Interviewer: The target is the Fic/DOC family protein from Moraxella catarrhalis: MADYSEVRKILATSAQSQDEAIEKDRLERTITSIRTQRLAQNPIVGKYDFEHLSKIHKYLFEGLYDHAGELRPETEYWRKQSSDNTMLTEFAKASDCITIIKETSNFIIDNNYLKDLDRENFLYEFAVSYAEFNYAHPFLEGNGRATRILSQQLAQEAGYAFDSQKIDKAE

The starting nanobody, numbered sequentially along its chain, is: QVQLQESGGGLVQPGGSLRLSCAASGFTFSTYRMRWYRQAPGEEREFVAFIFRFPSITNYADSVKGRFTISRDNGKNTLYLQMNSLKPEDTAVYFCVATDIFNEPSWGQGTQVTVSS

In silico complex, binder last:
Amino acid sequence: MADYSEVRKILATSAQSQDEAIEKDRLERTITSIRTQRLAQNPIVGKYDFEHLSKIHKYLFEGLYDHAGELRPETEYWRKQSSDNTMLTEFAKASDCITIIKETSNFIIDNNYLKDLDRENFLYEFAVSYAEFNYAHPFLEGNGRATRILSQQLAQEAGYAFDSQKIDKAE
Amino acid sequence: QVQLQESGGGLVQPGGSLRLSCAASGFTFSTYRMRWYRQAPGEEREFVAFIFRFPSITNYADSVKGRFTISRDNGKNTLYLQMNSLKPEDTAVYFCVATDIFNEPSWGQGTQVTVSS
Repeated sequence: MADYSEVRKILATSAQSQDEAIEKDRLERTITSIRTQRLAQNPIVGKYDFEHLSKIHKYLFEGLYDHAGELRPETEYWRKQSSDNTMLTEFAKASDCITIIKETSNFIIDNNYLKDLDRENFLYEFAVSYAEFNYAHPFLEGNGRATRILSQQLAQEAGYAFDSQKIDKAE
Repeated sequence: QVQLQESGGGLVQPGGSLRLSCAASGFTFSTYRMRWYRQAPGEEREFVAFIFRFPSITNYADSVKGRFTISRDNGKNTLYLQMNSLKPEDTAVYFCVATDIFNEPSWGQGTQVTVSS
């Protein structure tokens, strides 16, 4: 399976009704929500590298995605330019994903897991790390949820609370 | 505010070499993804080369692979493009482009490269 958007198209087409497609999506969201809560209670320990992110993704999506925890295949689709040939949004090549994540992990480790930074410096370095995990985009699907869990774990280790809308010092 | 100033353009014969520089200021250069683009008269802007904040991660347009080398010096806040084996079709204005962590690009003014006998 080379392209998750094609997999979703096949699943949606093969559904017996639109109600079945909606119900499959609801089940996926329910299961991943439960698994997310279990990870919050019992985090997967790691070094914020691809192995760590992959274990989180596998836990979240095992049984839901055939490719859970697996690096996406190499494809030109992940490098997009606008119709006027300016840059819009693009993701890393699959061949670069592991290296980008490894270098981001090394940066985090070398800076003592962002501990003992004042709030302004923490927010800057955290935002850079979060953006690099997002740019790497290593999976066919589910990158957002896996990245948020990894990043929340990083913020908590540094002594901060993180949610999808803001980052505050943990009290 | 992001400031990008390209230099090193000029007139060169086919088969020649040029080294473009892009001096950057007003931002934390070492966290930005950097690119070169070019635009020939009457043409759309064309991607040339990309370098991540970790300089070992680079990508090139097929038309320049093996001839052009992108590099950066984060200590000097400078992006480079070494252009070898230049061809008349490389004639264009070359732009330095910096992309922040929110994927917002900032463009330089450009430097003219002309390859002709």

Designer: All structures and binding effects discussed here are computed, not measured.

Interviewer: What does R35K+F50V+R53L do?

Designer: It is predicted to weaken binding. Arg35 in CDR1 and Arg53 in CDR2 originally form salt bridges with the target's Glu90 and Glu132, while Phe50 grazes its Tyr135. The variant has no reliable pose, so lost charge pairing is only a possible cause.

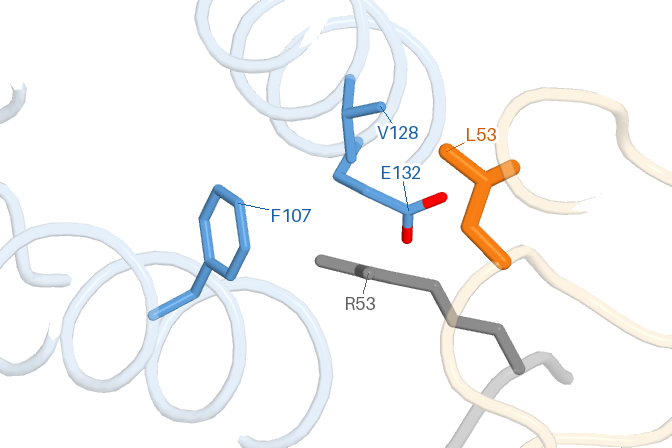
R53L near target Phe107, Val128 and Glu132, with the old side chain gray, the new one orange and target residues blue. Here and below, any dashes link polar atoms that lie close in one sampled model; the description keeps to bonds found in a majority of the models.

Interviewer: And T28Y+R35F+F52R?

Designer: Predicted affinity increases, making this the best design so far. The pose shifts, and Tyr28 in CDR1 adds a hydrogen bond to target Glu120. Phe35 keeps target Met87 but gives up the Glu90 salt bridge. Arg52 in CDR2 still lies against the target's Ile100 and Tyr135 and now pairs with its Glu103 and Glu132. Any of the three could contribute.

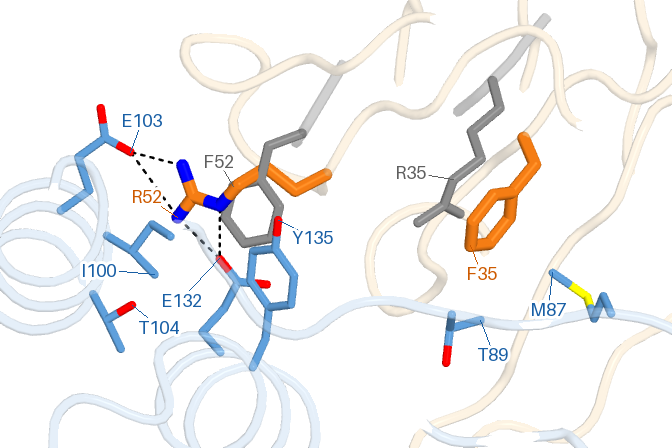
F52R and R35F with target Met87, Ile100, Glu103, Glu132 and Tyr135.

Interviewer: How about R33G+N103T?

Designer: That is expected to hurt. Arg33 in CDR1 only brushes the target's Ala131, Glu132 and Tyr135, and Asn103 in CDR3 rests on its Thr89. Glycine might loosen the loop, but no dependable pose emerges to show it.

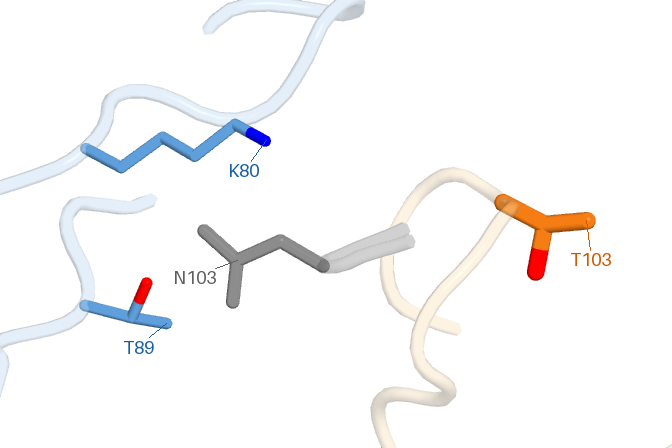
N103T, overlaid on the earlier pose, beside target Lys80 and Thr89.

Interviewer: What about F35R+F54Y+N103H+E104R?

Designer: Predicted affinity decreases sharply. The mutations disturb residues touching the target's Met87, Glu103, Phe107, Thr89 and Ser83. With four changes and an uncertain pose, none can be singled out.

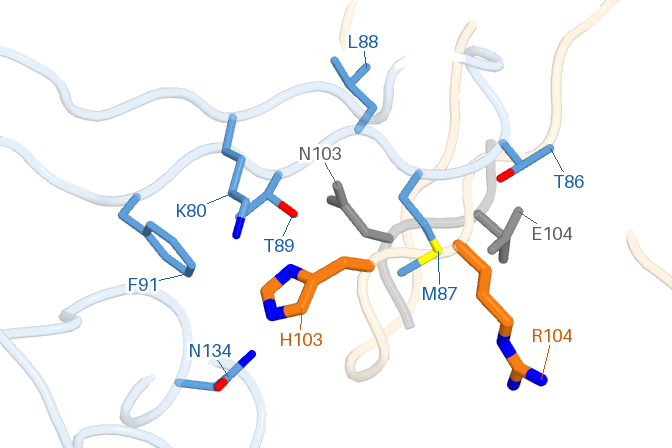
N103H and E104R near target Lys80, Met87 and Thr89.

Interviewer: And E104N alone?

Designer: Predicted binding is essentially unchanged, and the mutation is not kept. Glu104 in CDR3 hydrogen-bonds to target Ser83, whereas asparagine finds no stable partner, and two contacts with target Met87 also go. That hydrogen bond seems dispensable.

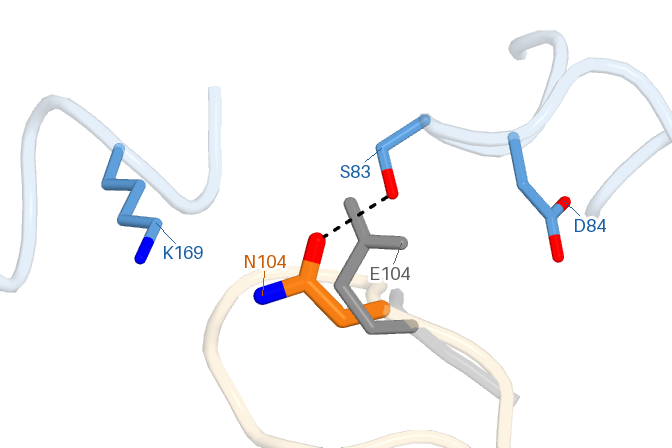
E104N beside target Ser83 and Asp84.

Interviewer: What happens with R33I+R52K+R53Q+N103L?

Designer: It is predicted to impair binding severely. Arg52 and Arg53 had paired with the target's Glu103, Glu132 and Glu125. Removing positive charge opposite this acidic surface may be costly, though the new pose is too uncertain to tell.

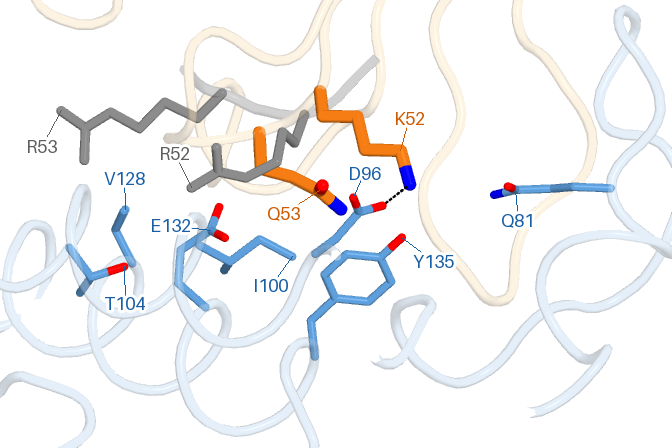
R52K and R53Q near target Ile100, Val128, Glu132 and Tyr135.

Interviewer: And T31V+N103D?

Designer: The modelled interface improves, and both mutations carry forward. Val31 in CDR1 covers the target's Tyr124 and Val128 as threonine did, with a more hydrophobic side chain. Asp103 trades contact with target Thr89 for a salt bridge to Lys80. That charge pair is a plausible reason, but it is not isolated.

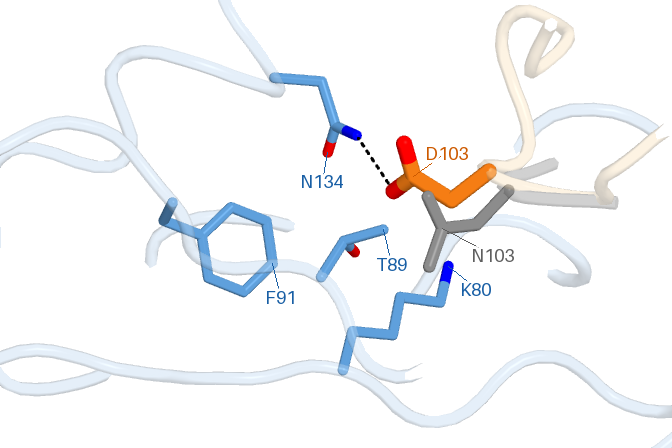
N103D with target Lys80 and Thr89.

Interviewer: What does F35R+R52Y give?

Designer: A large decrease in predicted affinity. The pose moves, and Arg35 meets target Leu88 in place of Met87 and Thr89. Tyr52 hydrogen-bonds to target Glu132, but Arg52's salt bridges are gone, as is Tyr28's bond to target Glu120. Either mutation could be responsible.

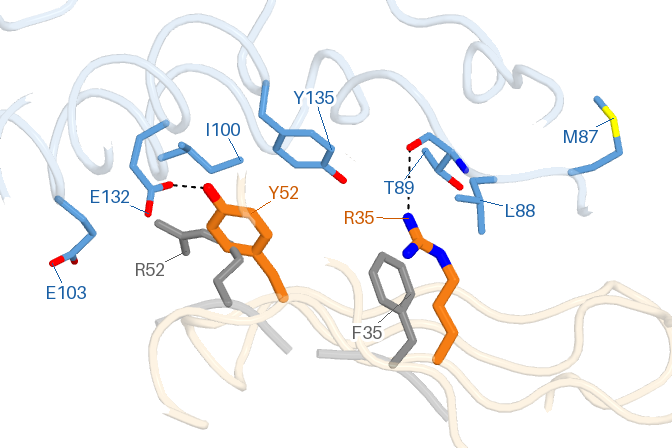
R52Y and F35R with target Met87, Leu88, Glu103 and Glu132.

Interviewer: How does R53E fare?

Designer: It is predicted to weaken binding greatly. Arg53 lies on the target's Phe107 and Val128, near its Glu125 and Glu132. No trustworthy pose results, but a negative charge is probably repelled here.

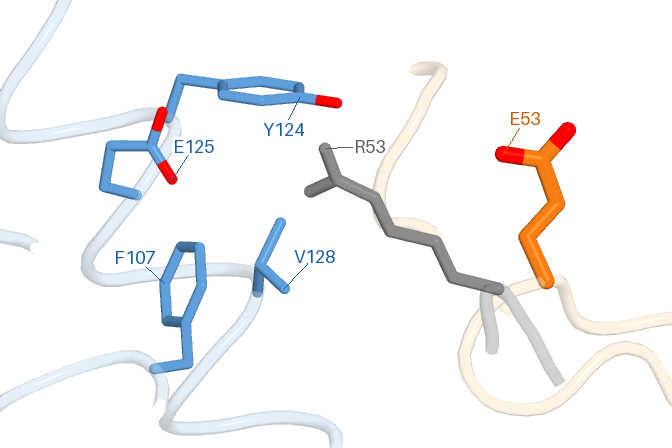
R53E near target Phe107, Glu125 and Val128.

Interviewer: And F35H?

Designer: This is predicted to strengthen binding, so it becomes the best design so far. The smaller, more polar ring keeps target Met87 but loses Thr89, and Tyr28 again loses its bond to target Glu120. These contacts don't explain the gain.

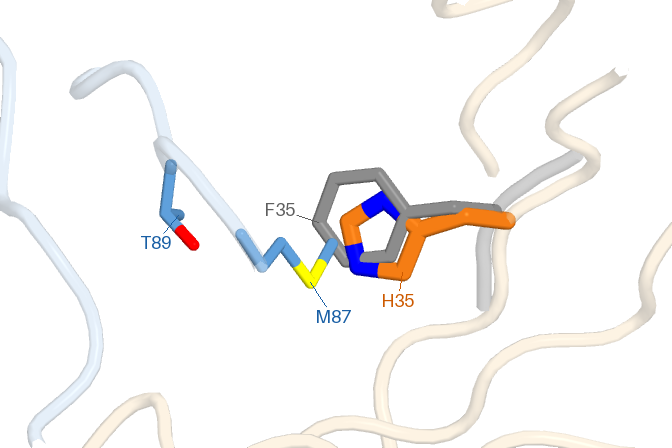
F35H beside target Met87 and Thr89.

Interviewer: What about H35R+P105L?

Designer: The modelled interface deteriorates. In a shifted pose, Leu105 in CDR3 spreads over the target's Gln81, Thr86, Met87 and Leu88. Unlike proline, it has a backbone NH, and its main chain bonds with that of Thr86. Arg35 pairs with target Glu90 but also approaches the positive Arg79, which may outweigh those gains.

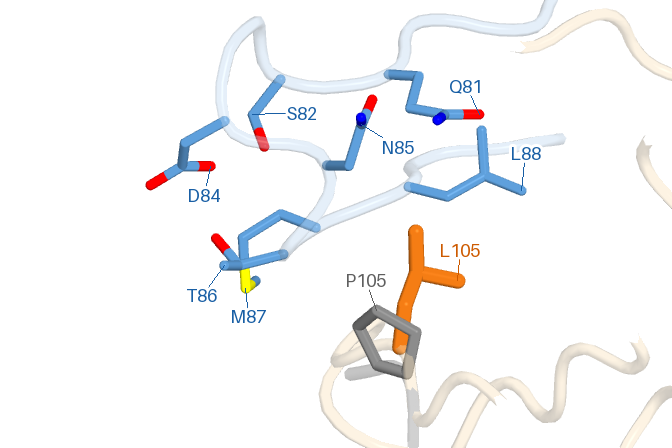
P105L with target Gln81, Thr86, Met87 and Leu88.

Interviewer: And F54Y+E104F?

Designer: That pair is expected to hurt badly. Phe54 in CDR2 sits against the target's Phe107, Val128 and Glu132, where an added hydroxyl may not fit. Phenylalanine at 104 also cannot replace glutamate's hydrogen bonds to target Ser83. Without a credible pose, the cause stays open.

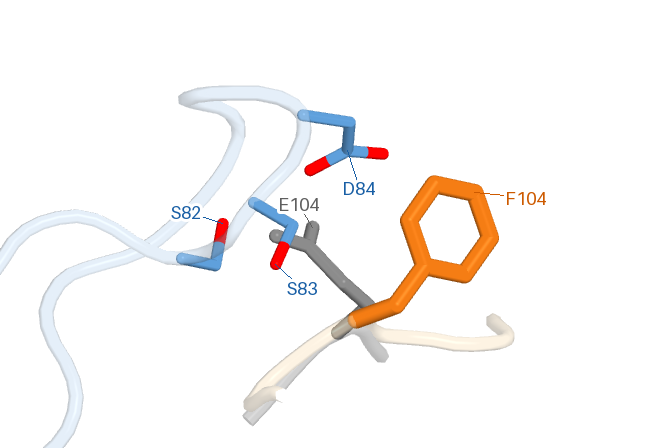
E104F near target Ser82, Ser83 and Asp84.

Interviewer: What comes of V31F+F50I+T99L?

Designer: Predicted affinity falls steeply. Phe31 and Ile50 keep their predecessors' partners, and Leu99 in CDR3 adds target Thr89 to Met87. However, His35 leaves target Met87 and Asp103 no longer rests against target Lys80. The extra bulk may displace these neighbors.

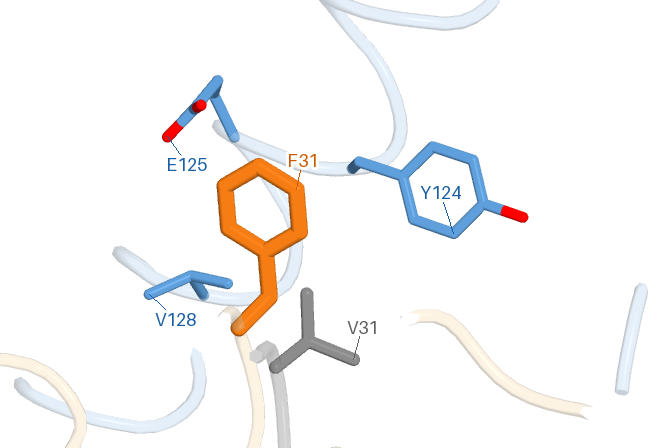
V31F against target Tyr124, Glu125 and Val128.

Interviewer: And R52Y+I57T+V97Q?

Designer: It is predicted to impair binding heavily. Ile57 in CDR2 lies on the target's Asp96, Thr99 and Ile100, and Val97 in CDR3 on its Met87. Making both polar may spoil that packing, and Arg52's charge is lost too, but the pose is unresolved.

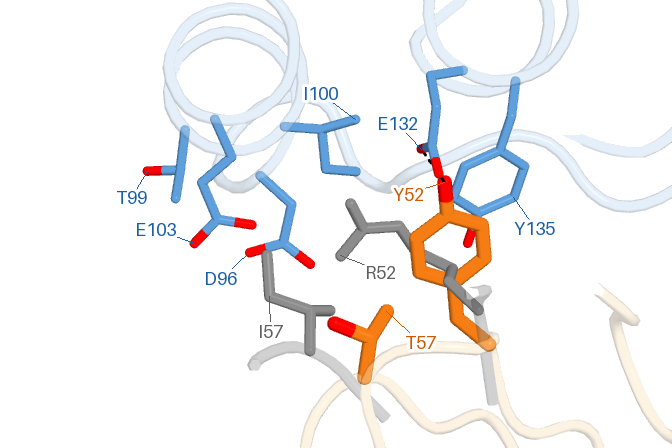
R52Y and I57T near target Asp96, Ile100, Glu132 and Tyr135.

Interviewer: How about F50M+R52Y+E104N+P105L?

Designer: This combination is predicted to improve binding, and all four mutations are kept. The pose shifts, with Met50 reaching target Tyr77 as well as Tyr135. Tyr52 lies on the target's Ile100 and Tyr135 and hydrogen-bonds to Glu132. Asn104 makes little contact, while Leu105 covers target Gln81 and Asn85 through Leu88, bonding backbone to backbone with Thr86. Arg33 gains a salt bridge to target Glu90, though Val31 loses its contacts.

Interviewer: Didn't Tyr52 and Leu105 appear earlier?

Designer: Yes, alongside Arg35 or, for Tyr52, also Thr57 and Gln97. Those companions may have caused the earlier losses, although no single mutation can claim this gain.

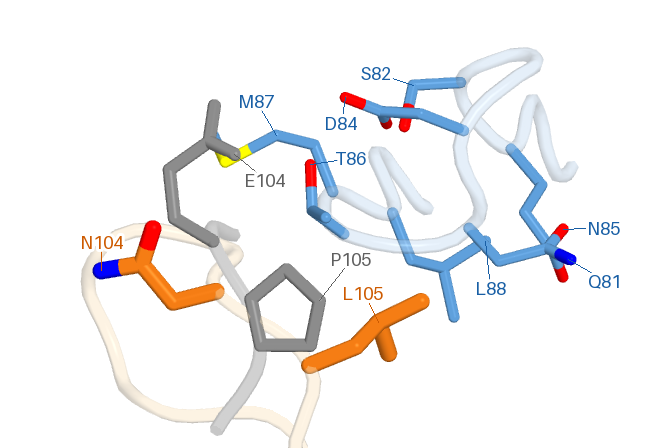
P105L and E104N along target Gln81, Asn85, Thr86, Met87 and Leu88.

Interviewer: What does Y28Q+Y52H+N104T do?

Designer: Predicted affinity holds about level, so the best design so far stands. Gln28 gains a hydrogen bond to target Tyr124, and Thr104 remains peripheral. His52 retains the target's Glu132 and Tyr135 but not Ile100, suggesting that a smaller hydrogen-bonding ring can serve.

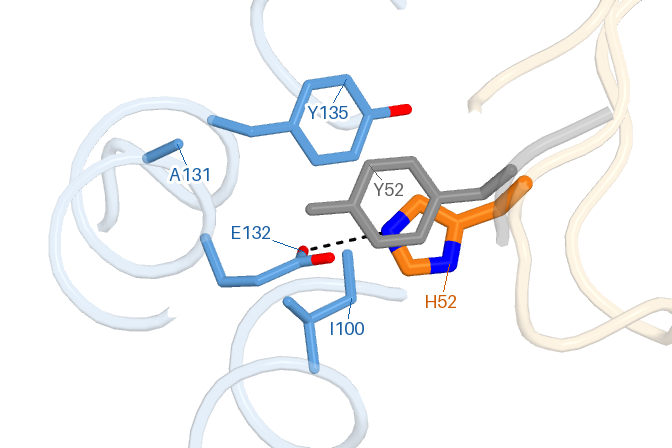
Y52H with target Ile100, Glu132 and Tyr135.

Interviewer: And F54T+L105F?

Designer: The modelled interface deteriorates markedly. Thr54 hydrogen-bonds to target Glu103 but abandons Ile100 and Glu132. Phe105 preserves the backbone bond to target Thr86 yet loses Gln81 and Asn85. Reduced packing at either site could account for it.

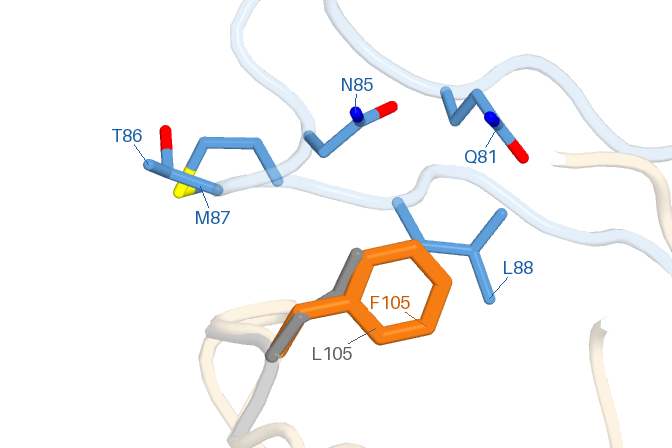
L105F with target Gln81, Asn85, Thr86, Met87 and Leu88.

Interviewer: What about F102W+N104V?

Designer: Those are expected to hurt considerably. Both CDR3 residues had only glancing contacts, Phe102 with the target's Met87 and Glu171, and Asn104 with its Thr86 and Met87. The variant cannot be placed reliably, and those contacts don't explain the loss.

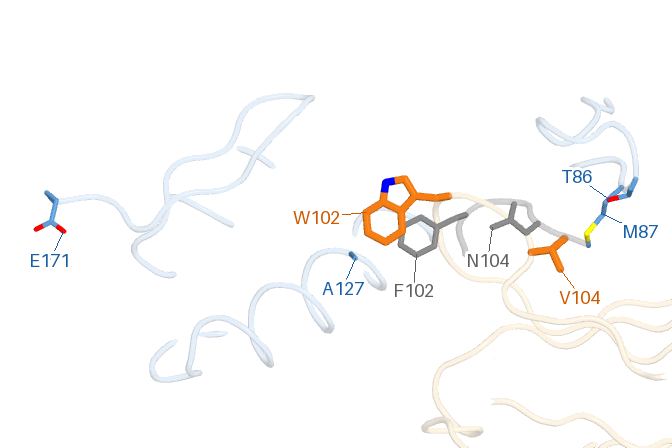
N104V and F102W near target Thr86, Met87, Ala127 and Glu171.

Interviewer: Which design is best overall?

Designer: The one carrying T28Y+T31V+R35H+F50M+F52Y+N103D+E104N+P105L, predicted with a confident interface to bind far better than the start: QVQLQESGGGLVQPGGSLRLSCAASGFYFSVYRMHWYRQAPGEEREFVAMIYRFPSITNYADSVKGRFTISRDNGKNTLYLQMNSLKPEDTAVYFCVATDIFDNLSWGQGTQVTVSS

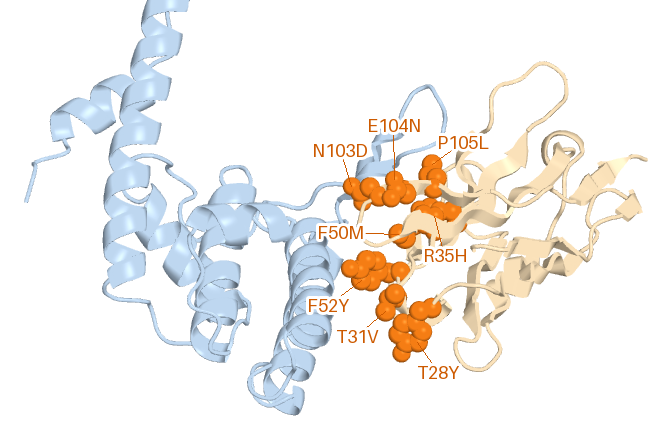
The whole final complex, with the target pale blue, the nanobody pale orange and side chains that differ from the start as orange spheres.

Interviewer: So what does this target want from a binder?

Designer: The predictions favor covering two surfaces. On the target's helices, the nanobody needs a residue at 52 that spans Glu132 and Tyr135, such as tyrosine, with Arg53 pairing with Glu132. Hydrophobic Phe54 and Ile57 cover target Ile100, and Ile101 covers target Ala127, Val128 and Ala131.

Along the target's strands and adjoining loop, the predictions favor Leu105 and Asp103 bonding to the backbone of Thr86 and Leu88. Arg33 and His35 engage target Glu90, and framework Tyr37 hydrogen-bonds to target Arg79 and Gln81.

The clearest thing to avoid is a negative charge at nanobody position 53. On the weaker evidence of combined mutations, the predictions also disfavor arginine at 35, replacing Phe54, polar residues at 57 and 97, and extra bulk at 31, 99, 102 or 105. Position 104 appears to tolerate small polar side chains.